Designing a minibinder for an Lsr2 dimerization domain

How can a helical binder cover oily side chains while also satisfying the charged and polar groups beside them? That is the problem posed by this Lsr2 dimerization domain-containing protein from Actinomycetota. Its site combines aromatic and aliphatic residues on strands and helices with a loop rich in aspartate.

Target sequence: MAQQTRVITTDDLDGSEGARTYAFSWGDTSYEIDLTDAHRDELLRALEPYISSGRRTSPRRTARPASSSASA

Starting binder, 85 residues: MKKKEELEELSEEELEDELADGQMFLAIIIILKAMLRRARKKAGNKPKLRKRQKRMAKKLDEAEEEQEESIEEIEEALAEKRRKS

All structures and outcomes here are computed, with the effect of each sequence change inferred from how a prediction model rates the interface. The binder meets the target mainly through its second and third helices. Every mutation is in the binder, and each design is built on and compared with the reference, the best design so far.

1. What follows from changing isoleucine 31 to tryptophan, leucine 32 to isoleucine and glutamine 53 to leucine? Ile31 rests on the target's Leu43, Ala46 and Leu47, Leu32 on its Phe24, Ile33 and Leu43, and Gln53 hydrogen bonds to its Leu13 backbone. Predicted affinity is far lower. The model cannot place the binder reliably, so contacts offer no explanation, though a bulky ring, altered branching and a lost hydrogen bond are all plausible costs.

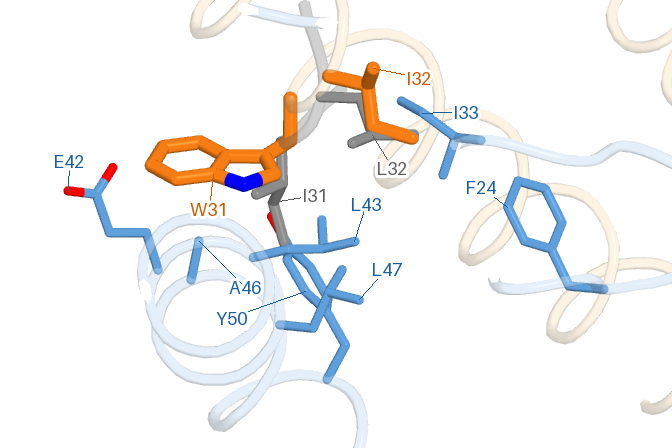
Isoleucine 31 to tryptophan and leucine 32 to isoleucine are shown by target Phe24, Ile33 and Leu43, with old side chains gray, new ones orange and target residues blue. Dashes in these pictures mark polar contacts in a single prediction; a bond that most other predictions lack is treated as absent in the text.

2. How does the binder fare with methionine 24 to phenylalanine and glutamine 53 to glutamate? Met24 lies against target Tyr50, and Gln53 bonds to the target's Leu13 backbone. The pair gives lower predicted affinity. Phe24 reaches more of the target, adding Leu47 and Ile51, but Glu53 only grazes Leu13, and the binder's Leu49 and Arg52 lose loop contacts. An added negative charge may suit this acidic loop poorly.

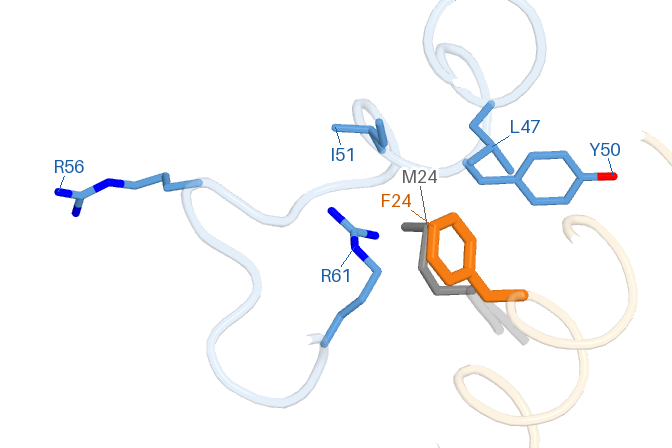
Methionine 24 to phenylalanine is shown with target Leu47, Tyr50 and Ile51.

3. What about glutamate 18 to serine, leucine 49 to valine and methionine 56 to glycine? Glu18 brushes target Trp26, Leu49 meets target Asp14, and Met56 covers target Asp12 and Ile33. Predicted affinity is lower. Ser18 makes no lasting contact, Val49 still reaches Asp14, and Gly56 gives up both of methionine's partners. Glycine may leave a gap and loosen the helix, which would fit the binder's Arg52 losing some of its hold on target Thr10.

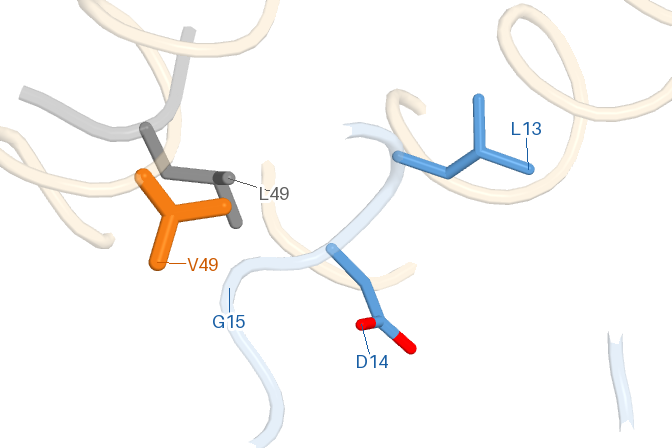
Leucine 49 to valine is shown with target Leu13, Asp14 and Gly15.

4. What is the effect of methionine 1 to serine, isoleucine 31 to threonine and serine 70 to alanine? Met1 and Ser70 both touch target Trp26, while Ile31 sits on the target's Leu43, Ala46 and Leu47. Predicted affinity is higher, and this becomes the reference. Ser1 leaves the interface, Thr31 keeps Leu43 and Ala46, and Ala70 stays on Trp26. Alanine favors helices and may suit the ring better, but no new contact explains the gain or singles out a mutation.

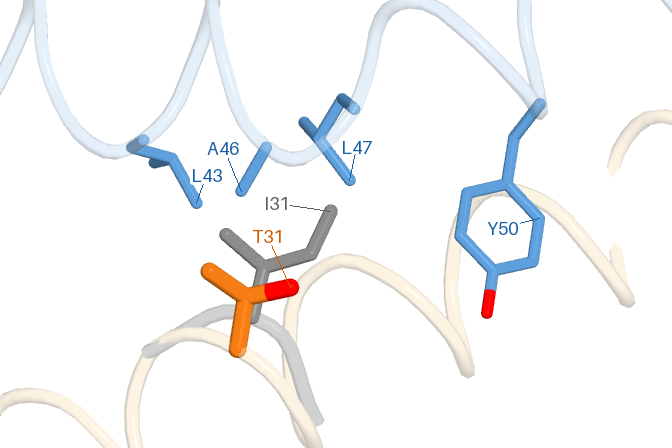
Isoleucine 31 to threonine is shown with target Leu43, Ala46, Leu47 and Tyr50.

5. What happens with isoleucine 28 to lysine and leucine 32 to lysine? Both original residues press on the target's Phe24 and Leu43, with Ile28 also reaching its Leu47 and Leu32 its Ile33. Here predicted affinity is far lower, and no dependable binding arrangement emerges. The likely reason is the cost of stripping water from charged amines to bury them among hydrocarbons.

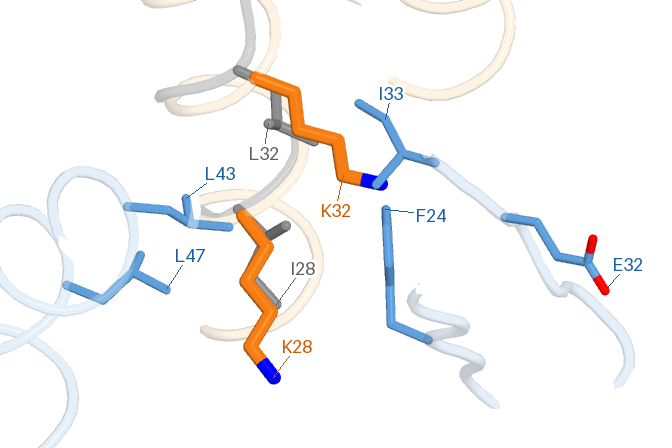
Isoleucine 28 to lysine and leucine 32 to lysine are overlaid on the earlier pose, by target Phe24, Ile33, Leu43 and Leu47.

6. Where do alanine 39 to methionine and arginine 52 to serine lead? Ala39 touches target Leu13 and Asp14. Arg52 hydrogen bonds to target Thr10 and forms a salt bridge with target Asp12. The result is lower predicted affinity. Met39 keeps the same partners, whereas Ser52 has no stable hold on the target. Serine probably lacks the reach and charge this loop favors, although the methionine may contribute.

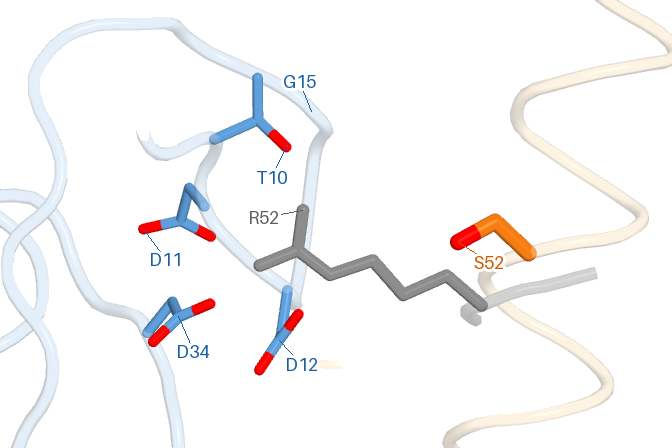
Arginine 52 to serine is shown with target Thr10, Asp11 and Asp12.

7. What comes of aspartate 17 to lysine and aspartate 21 to glutamate? In the reference, Asp17 has no persistent target contact and Asp21 only skims target Trp26. Predicted affinity is essentially unchanged, so the reference stays. Lys17 is equally unengaged and Glu21 equally marginal, suggesting that a charge reversal matters little where the side chain has no partner.

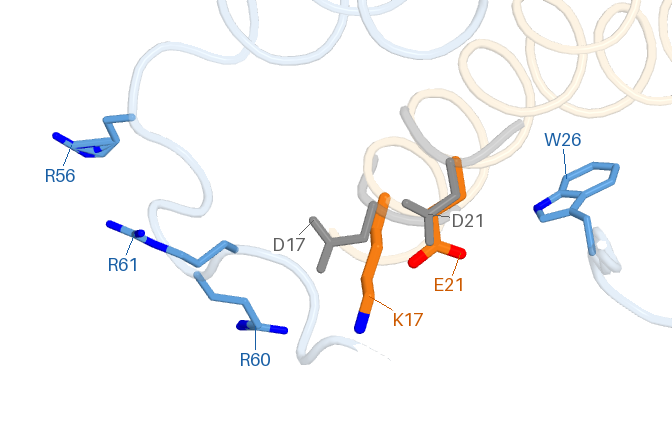
Aspartate 17 to lysine and aspartate 21 to glutamate are shown with target Trp26, Arg56, Arg60 and Arg61.

8. How do phenylalanine 25 to tryptophan and arginine 38 to histidine play out? Phe25 spreads across the target's Phe24, Ser25, Trp26, Thr29 and Tyr31, and Arg38 forms a salt bridge with its Glu42. Together they leave predicted affinity lower. Trp25 retains only Phe24 and Trp26, and the shorter, mostly neutral His38 loses the bridge. A poorer fit on the strands, the missing charge pair, or both could be responsible.

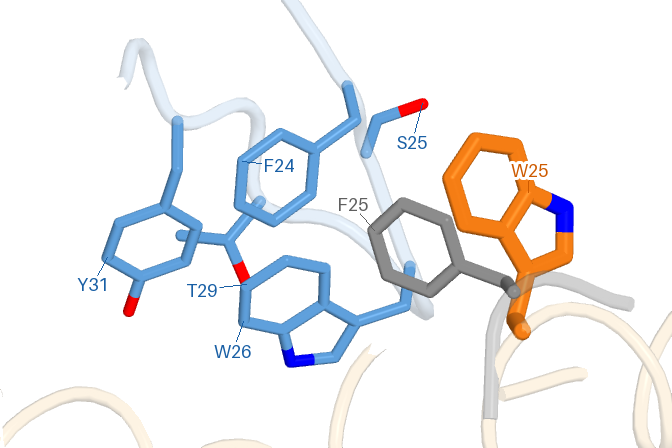
Phenylalanine 25 to tryptophan is shown with target Phe24, Trp26 and Tyr31.

9. What if the mutations are glutamate 13 to aspartate, leucine 36 to arginine and glutamine 67 to arginine? Glu13 sits clear of the target, Leu36 rests on target Leu13, and Gln67 on target Trp26. Predicted affinity comes out lower. Asp13 remains clear and both arginines keep their predecessors' partners, but the binder's Arg52 loses part of its grip on target Thr10. Charge beside the target's oily Leu13 may unsettle the loop's fit.

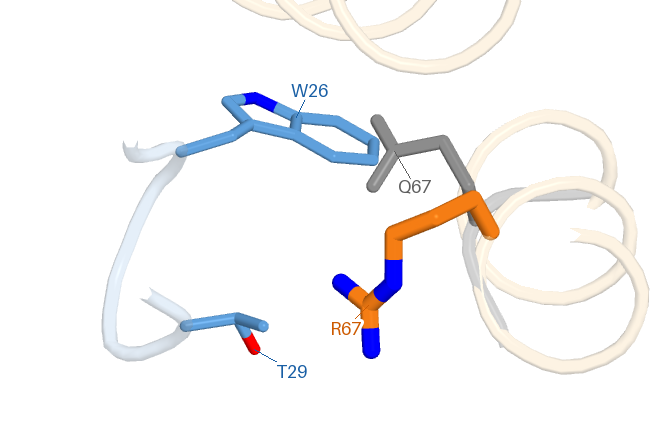
Glutamine 67 to arginine is shown with target Trp26 and Thr29.

10. How does the interface respond to aspartate 21 to glycine and glutamine 67 to threonine? Asp21 lies at the fringe of target Trp26, and Gln67 leans on it. This design has higher predicted affinity and becomes the reference. Both new residues keep those relationships, while the binder's Glu18 trades packing against Trp26 for a backbone hydrogen bond to it. Smaller neighbors may let the tryptophan settle better, though neither mutation is tested alone.

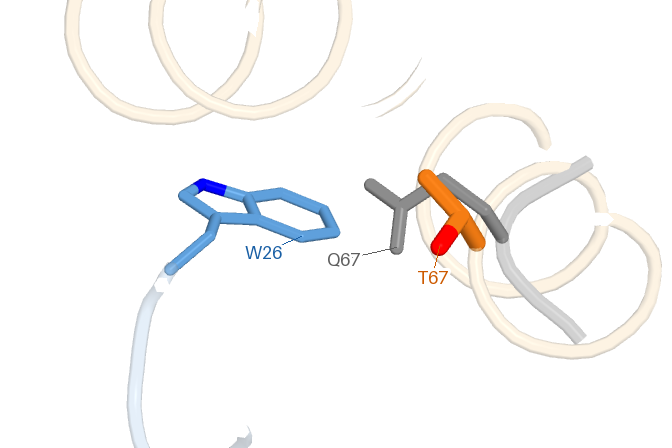
Glutamine 67 to threonine is shown by target Trp26, with the old binder overlaid on the new pose.

11. What do isoleucine 28 to alanine and threonine 31 to glutamine do? Ile28 contacts the target's Phe24, Leu43 and Leu47, and Thr31 its Leu43 and Ala46. Predicted affinity holds about level, and neither is kept. Ala28 reaches only Leu47, while Gln31 preserves threonine's contacts. The lost packing costs surprisingly little, perhaps offset by the binder's Leu60 meeting target Tyr31.

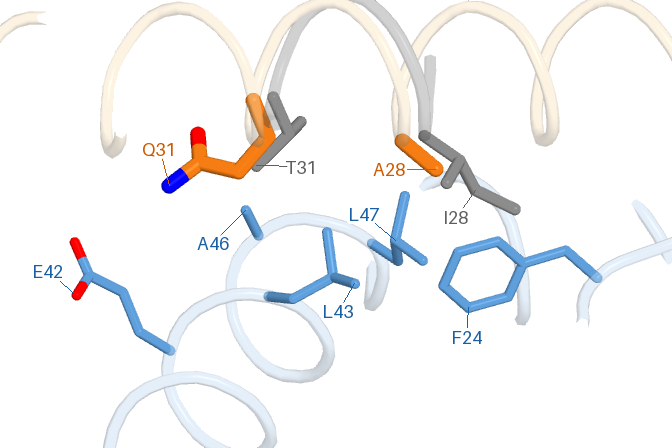
Isoleucine 28 to alanine and threonine 31 to glutamine are shown with target Phe24, Leu43, Ala46 and Leu47.

12. What results from alanine 27 to leucine, isoleucine 30 to proline and leucine 49 to isoleucine? Ala27 touches target Tyr50, Ile30 has no regular partner, and Leu49 touches target Asp14. Predicted affinity ends up lower. Leu27 stays on Tyr50 but the binder's Met24 loses it, and Ile49 hardly reaches Asp14. Pro30 makes no contact, yet is a plausible cause because proline interrupts a helix's backbone hydrogen bonds.

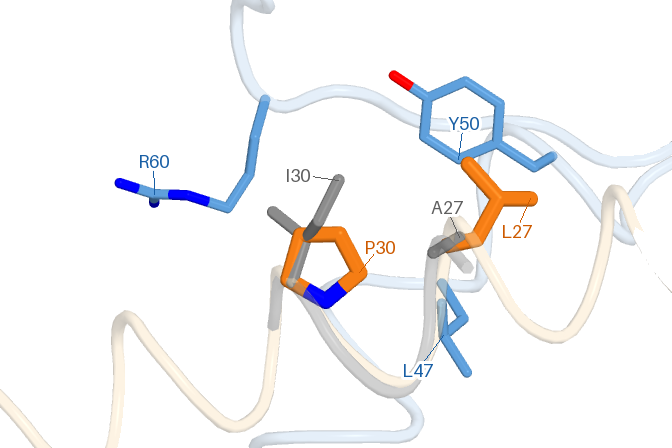
Alanine 27 to leucine and isoleucine 30 to proline are shown with target Leu47, Tyr50 and Arg60.

13. What about glutamate 18 to aspartate, phenylalanine 25 to methionine and isoleucine 71 to valine? Glu18 has its backbone bond to target Trp26, Ile71 grazes that residue, and Phe25 covers the target's Phe24, Ser25, Trp26 and Tyr31. There is little change in predicted affinity, and the reference stands. Asp18 keeps the bond, Val71 rests on Trp26, and Met25 retains all of phenylalanine's partners. A flexible nonpolar chain can apparently replace the ring.

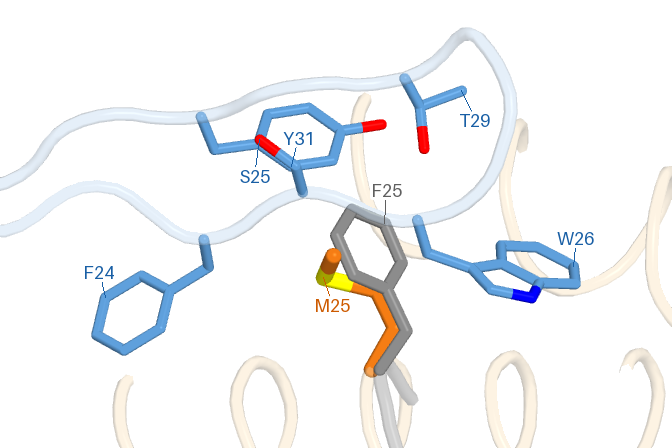
Phenylalanine 25 to methionine is shown with target Phe24, Ser25, Trp26 and Tyr31.

14. What happens when glutamate 18 to aspartate accompanies leucine 32 to phenylalanine and arginine 52 to isoleucine? Glu18 bonds to target Trp26, Leu32 nestles among target Phe24, Ile33, Leu35 and Leu43, and Arg52 holds target Thr10 and Asp12. Predicted affinity is much lower. Asp18, tolerated in design 13, adds contacts with Trp26, and Phe32 keeps leucine's partners. Ile52 merely brushes Asp12, so the lost polar network is the likeliest cause, though crowding by Phe32 remains possible.

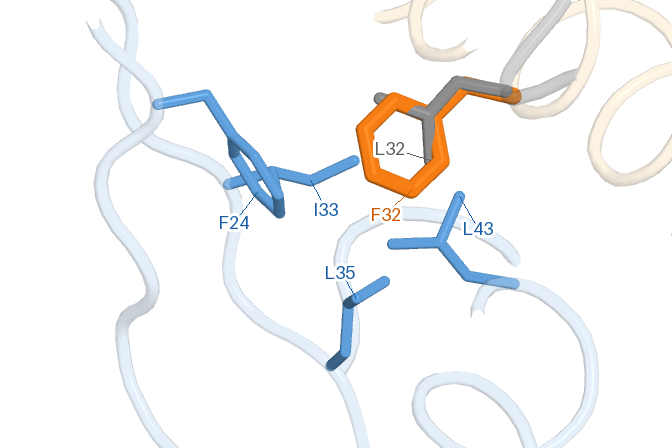
Leucine 32 to phenylalanine is shown with target Phe24, Ile33, Leu35 and Leu43.

15. How does a design with glycine 22 to tyrosine, threonine 31 to tryptophan and arginine 38 to lysine compare? Gly22 skims target Trp26, Thr31 meets target Leu43 and Ala46, and Arg38 pairs with target Glu42. Its predicted affinity is far lower. Tyr22 gains packing on Trp26 and a hydrogen bond to the target's Asp28 backbone, but Lys38 loses the salt bridge. Trp31 lies on Glu42 and Leu43, while the binder's Leu32 and Met35 shed contacts. The large ring may wedge the surfaces apart, consistent with design 1.

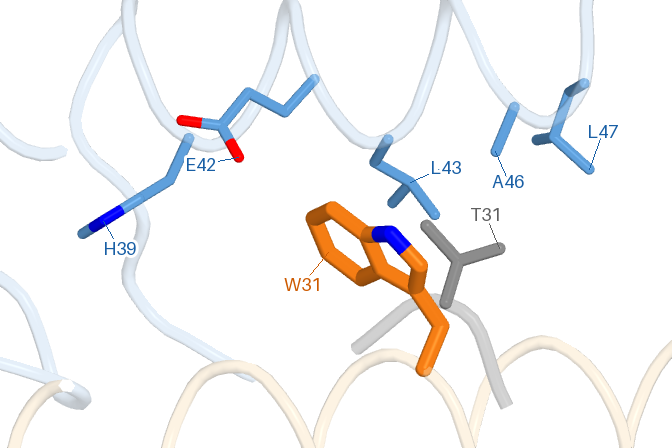
Threonine 31 to tryptophan is shown with target Glu42, Leu43 and Ala46.

16. What follows from glutamate 13 to aspartate, glutamine 23 to arginine and isoleucine 30 to leucine? None of the original residues consistently touches the target. Predicted affinity stays about the same, so the reference remains. The replacements make no lasting contacts either. This suggests that Asp13 was not the trouble in design 9, and that position 30 accepts a substitute that suits a helix.

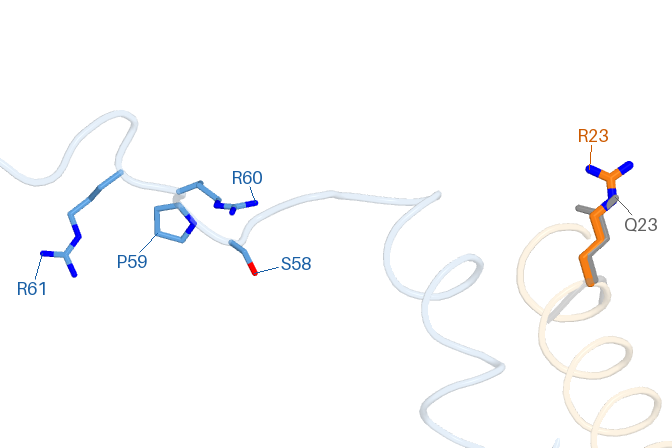
Glutamine 23 to arginine is shown with target Ser58, Pro59, Arg60 and Arg61.

17. What is the effect of isoleucine 28 to tryptophan, leucine 32 to isoleucine and leucine 36 to methionine? Ile28 touches the target's Phe24, Leu43 and Leu47, Leu32 its Phe24, Ile33, Leu35 and Leu43, and Leu36 its Leu13. The combination has lower predicted affinity. Trp28 and Met36 keep the same partners, but Ile32 loses Phe24 and Leu35. Isoleucine's branch near the backbone may fill this pocket less well, or the tryptophan may push it away.

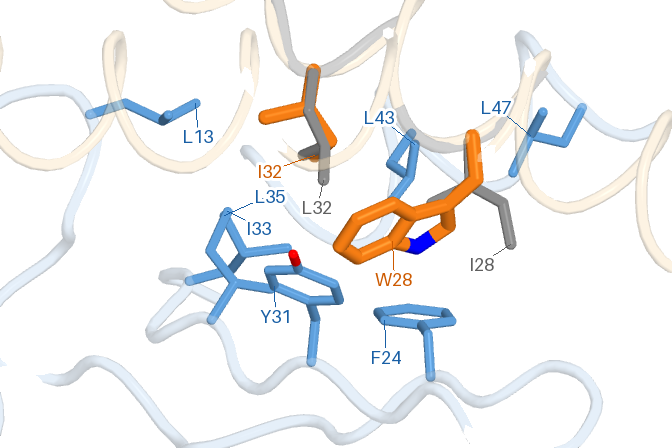
Isoleucine 28 to tryptophan and leucine 32 to isoleucine are shown with target Phe24, Ile33, Leu35 and Leu43.

The best overall is design 10, with a confidently modelled interface and far higher predicted affinity than the start. It carries methionine 1 to serine, aspartate 21 to glycine, isoleucine 31 to threonine, glutamine 67 to threonine and serine 70 to alanine.

Final binder: SKKKEELEELSEEELEDELAGGQMFLAIIITLKAMLRRARKKAGNKPKLRKRQKRMAKKLDEAEEETEEAIEEIEEALAEKRRKS

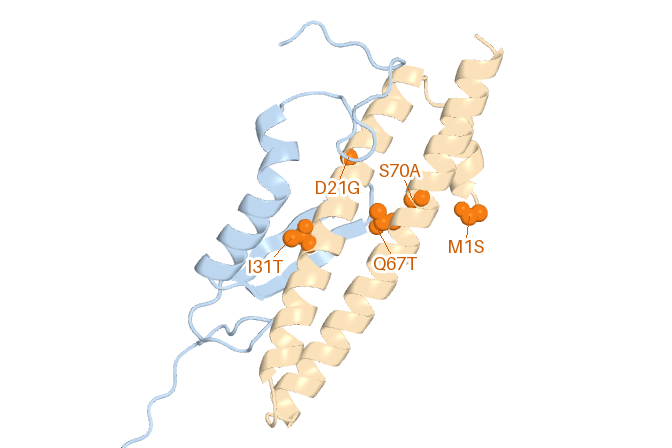
The final complex shows the target in pale blue and the binder in pale orange, with side chains that differ from the start as orange spheres.

What does this target want from a binder? The predictions favor a well-fitted nonpolar core, with the binder's Phe25, Ile28, Leu32 and Met35 covering the target's strands and helix around Phe24 and Leu43, and Leu36 and Met56 alongside. Every design that replaces Leu32 fares worse, whereas methionine at 25 and alanine at 28 are tolerated in the combinations tried. At the edges, the predictions favor Arg52 and Gln53 against the target's acidic loop, and Arg38 opposite its Glu42. They also favor compact residues around target Trp26, as in the binder's Gly21, Thr67 and Ala70, and threonine or glutamine at binder position 31.

Because the mutations come in groups, these preferences are inferences. The predictions argue against burying charge in the core, placing tryptophan at binder positions 25, 28 or 31, removing either edge arginine, and putting proline at 30 or glycine at 56.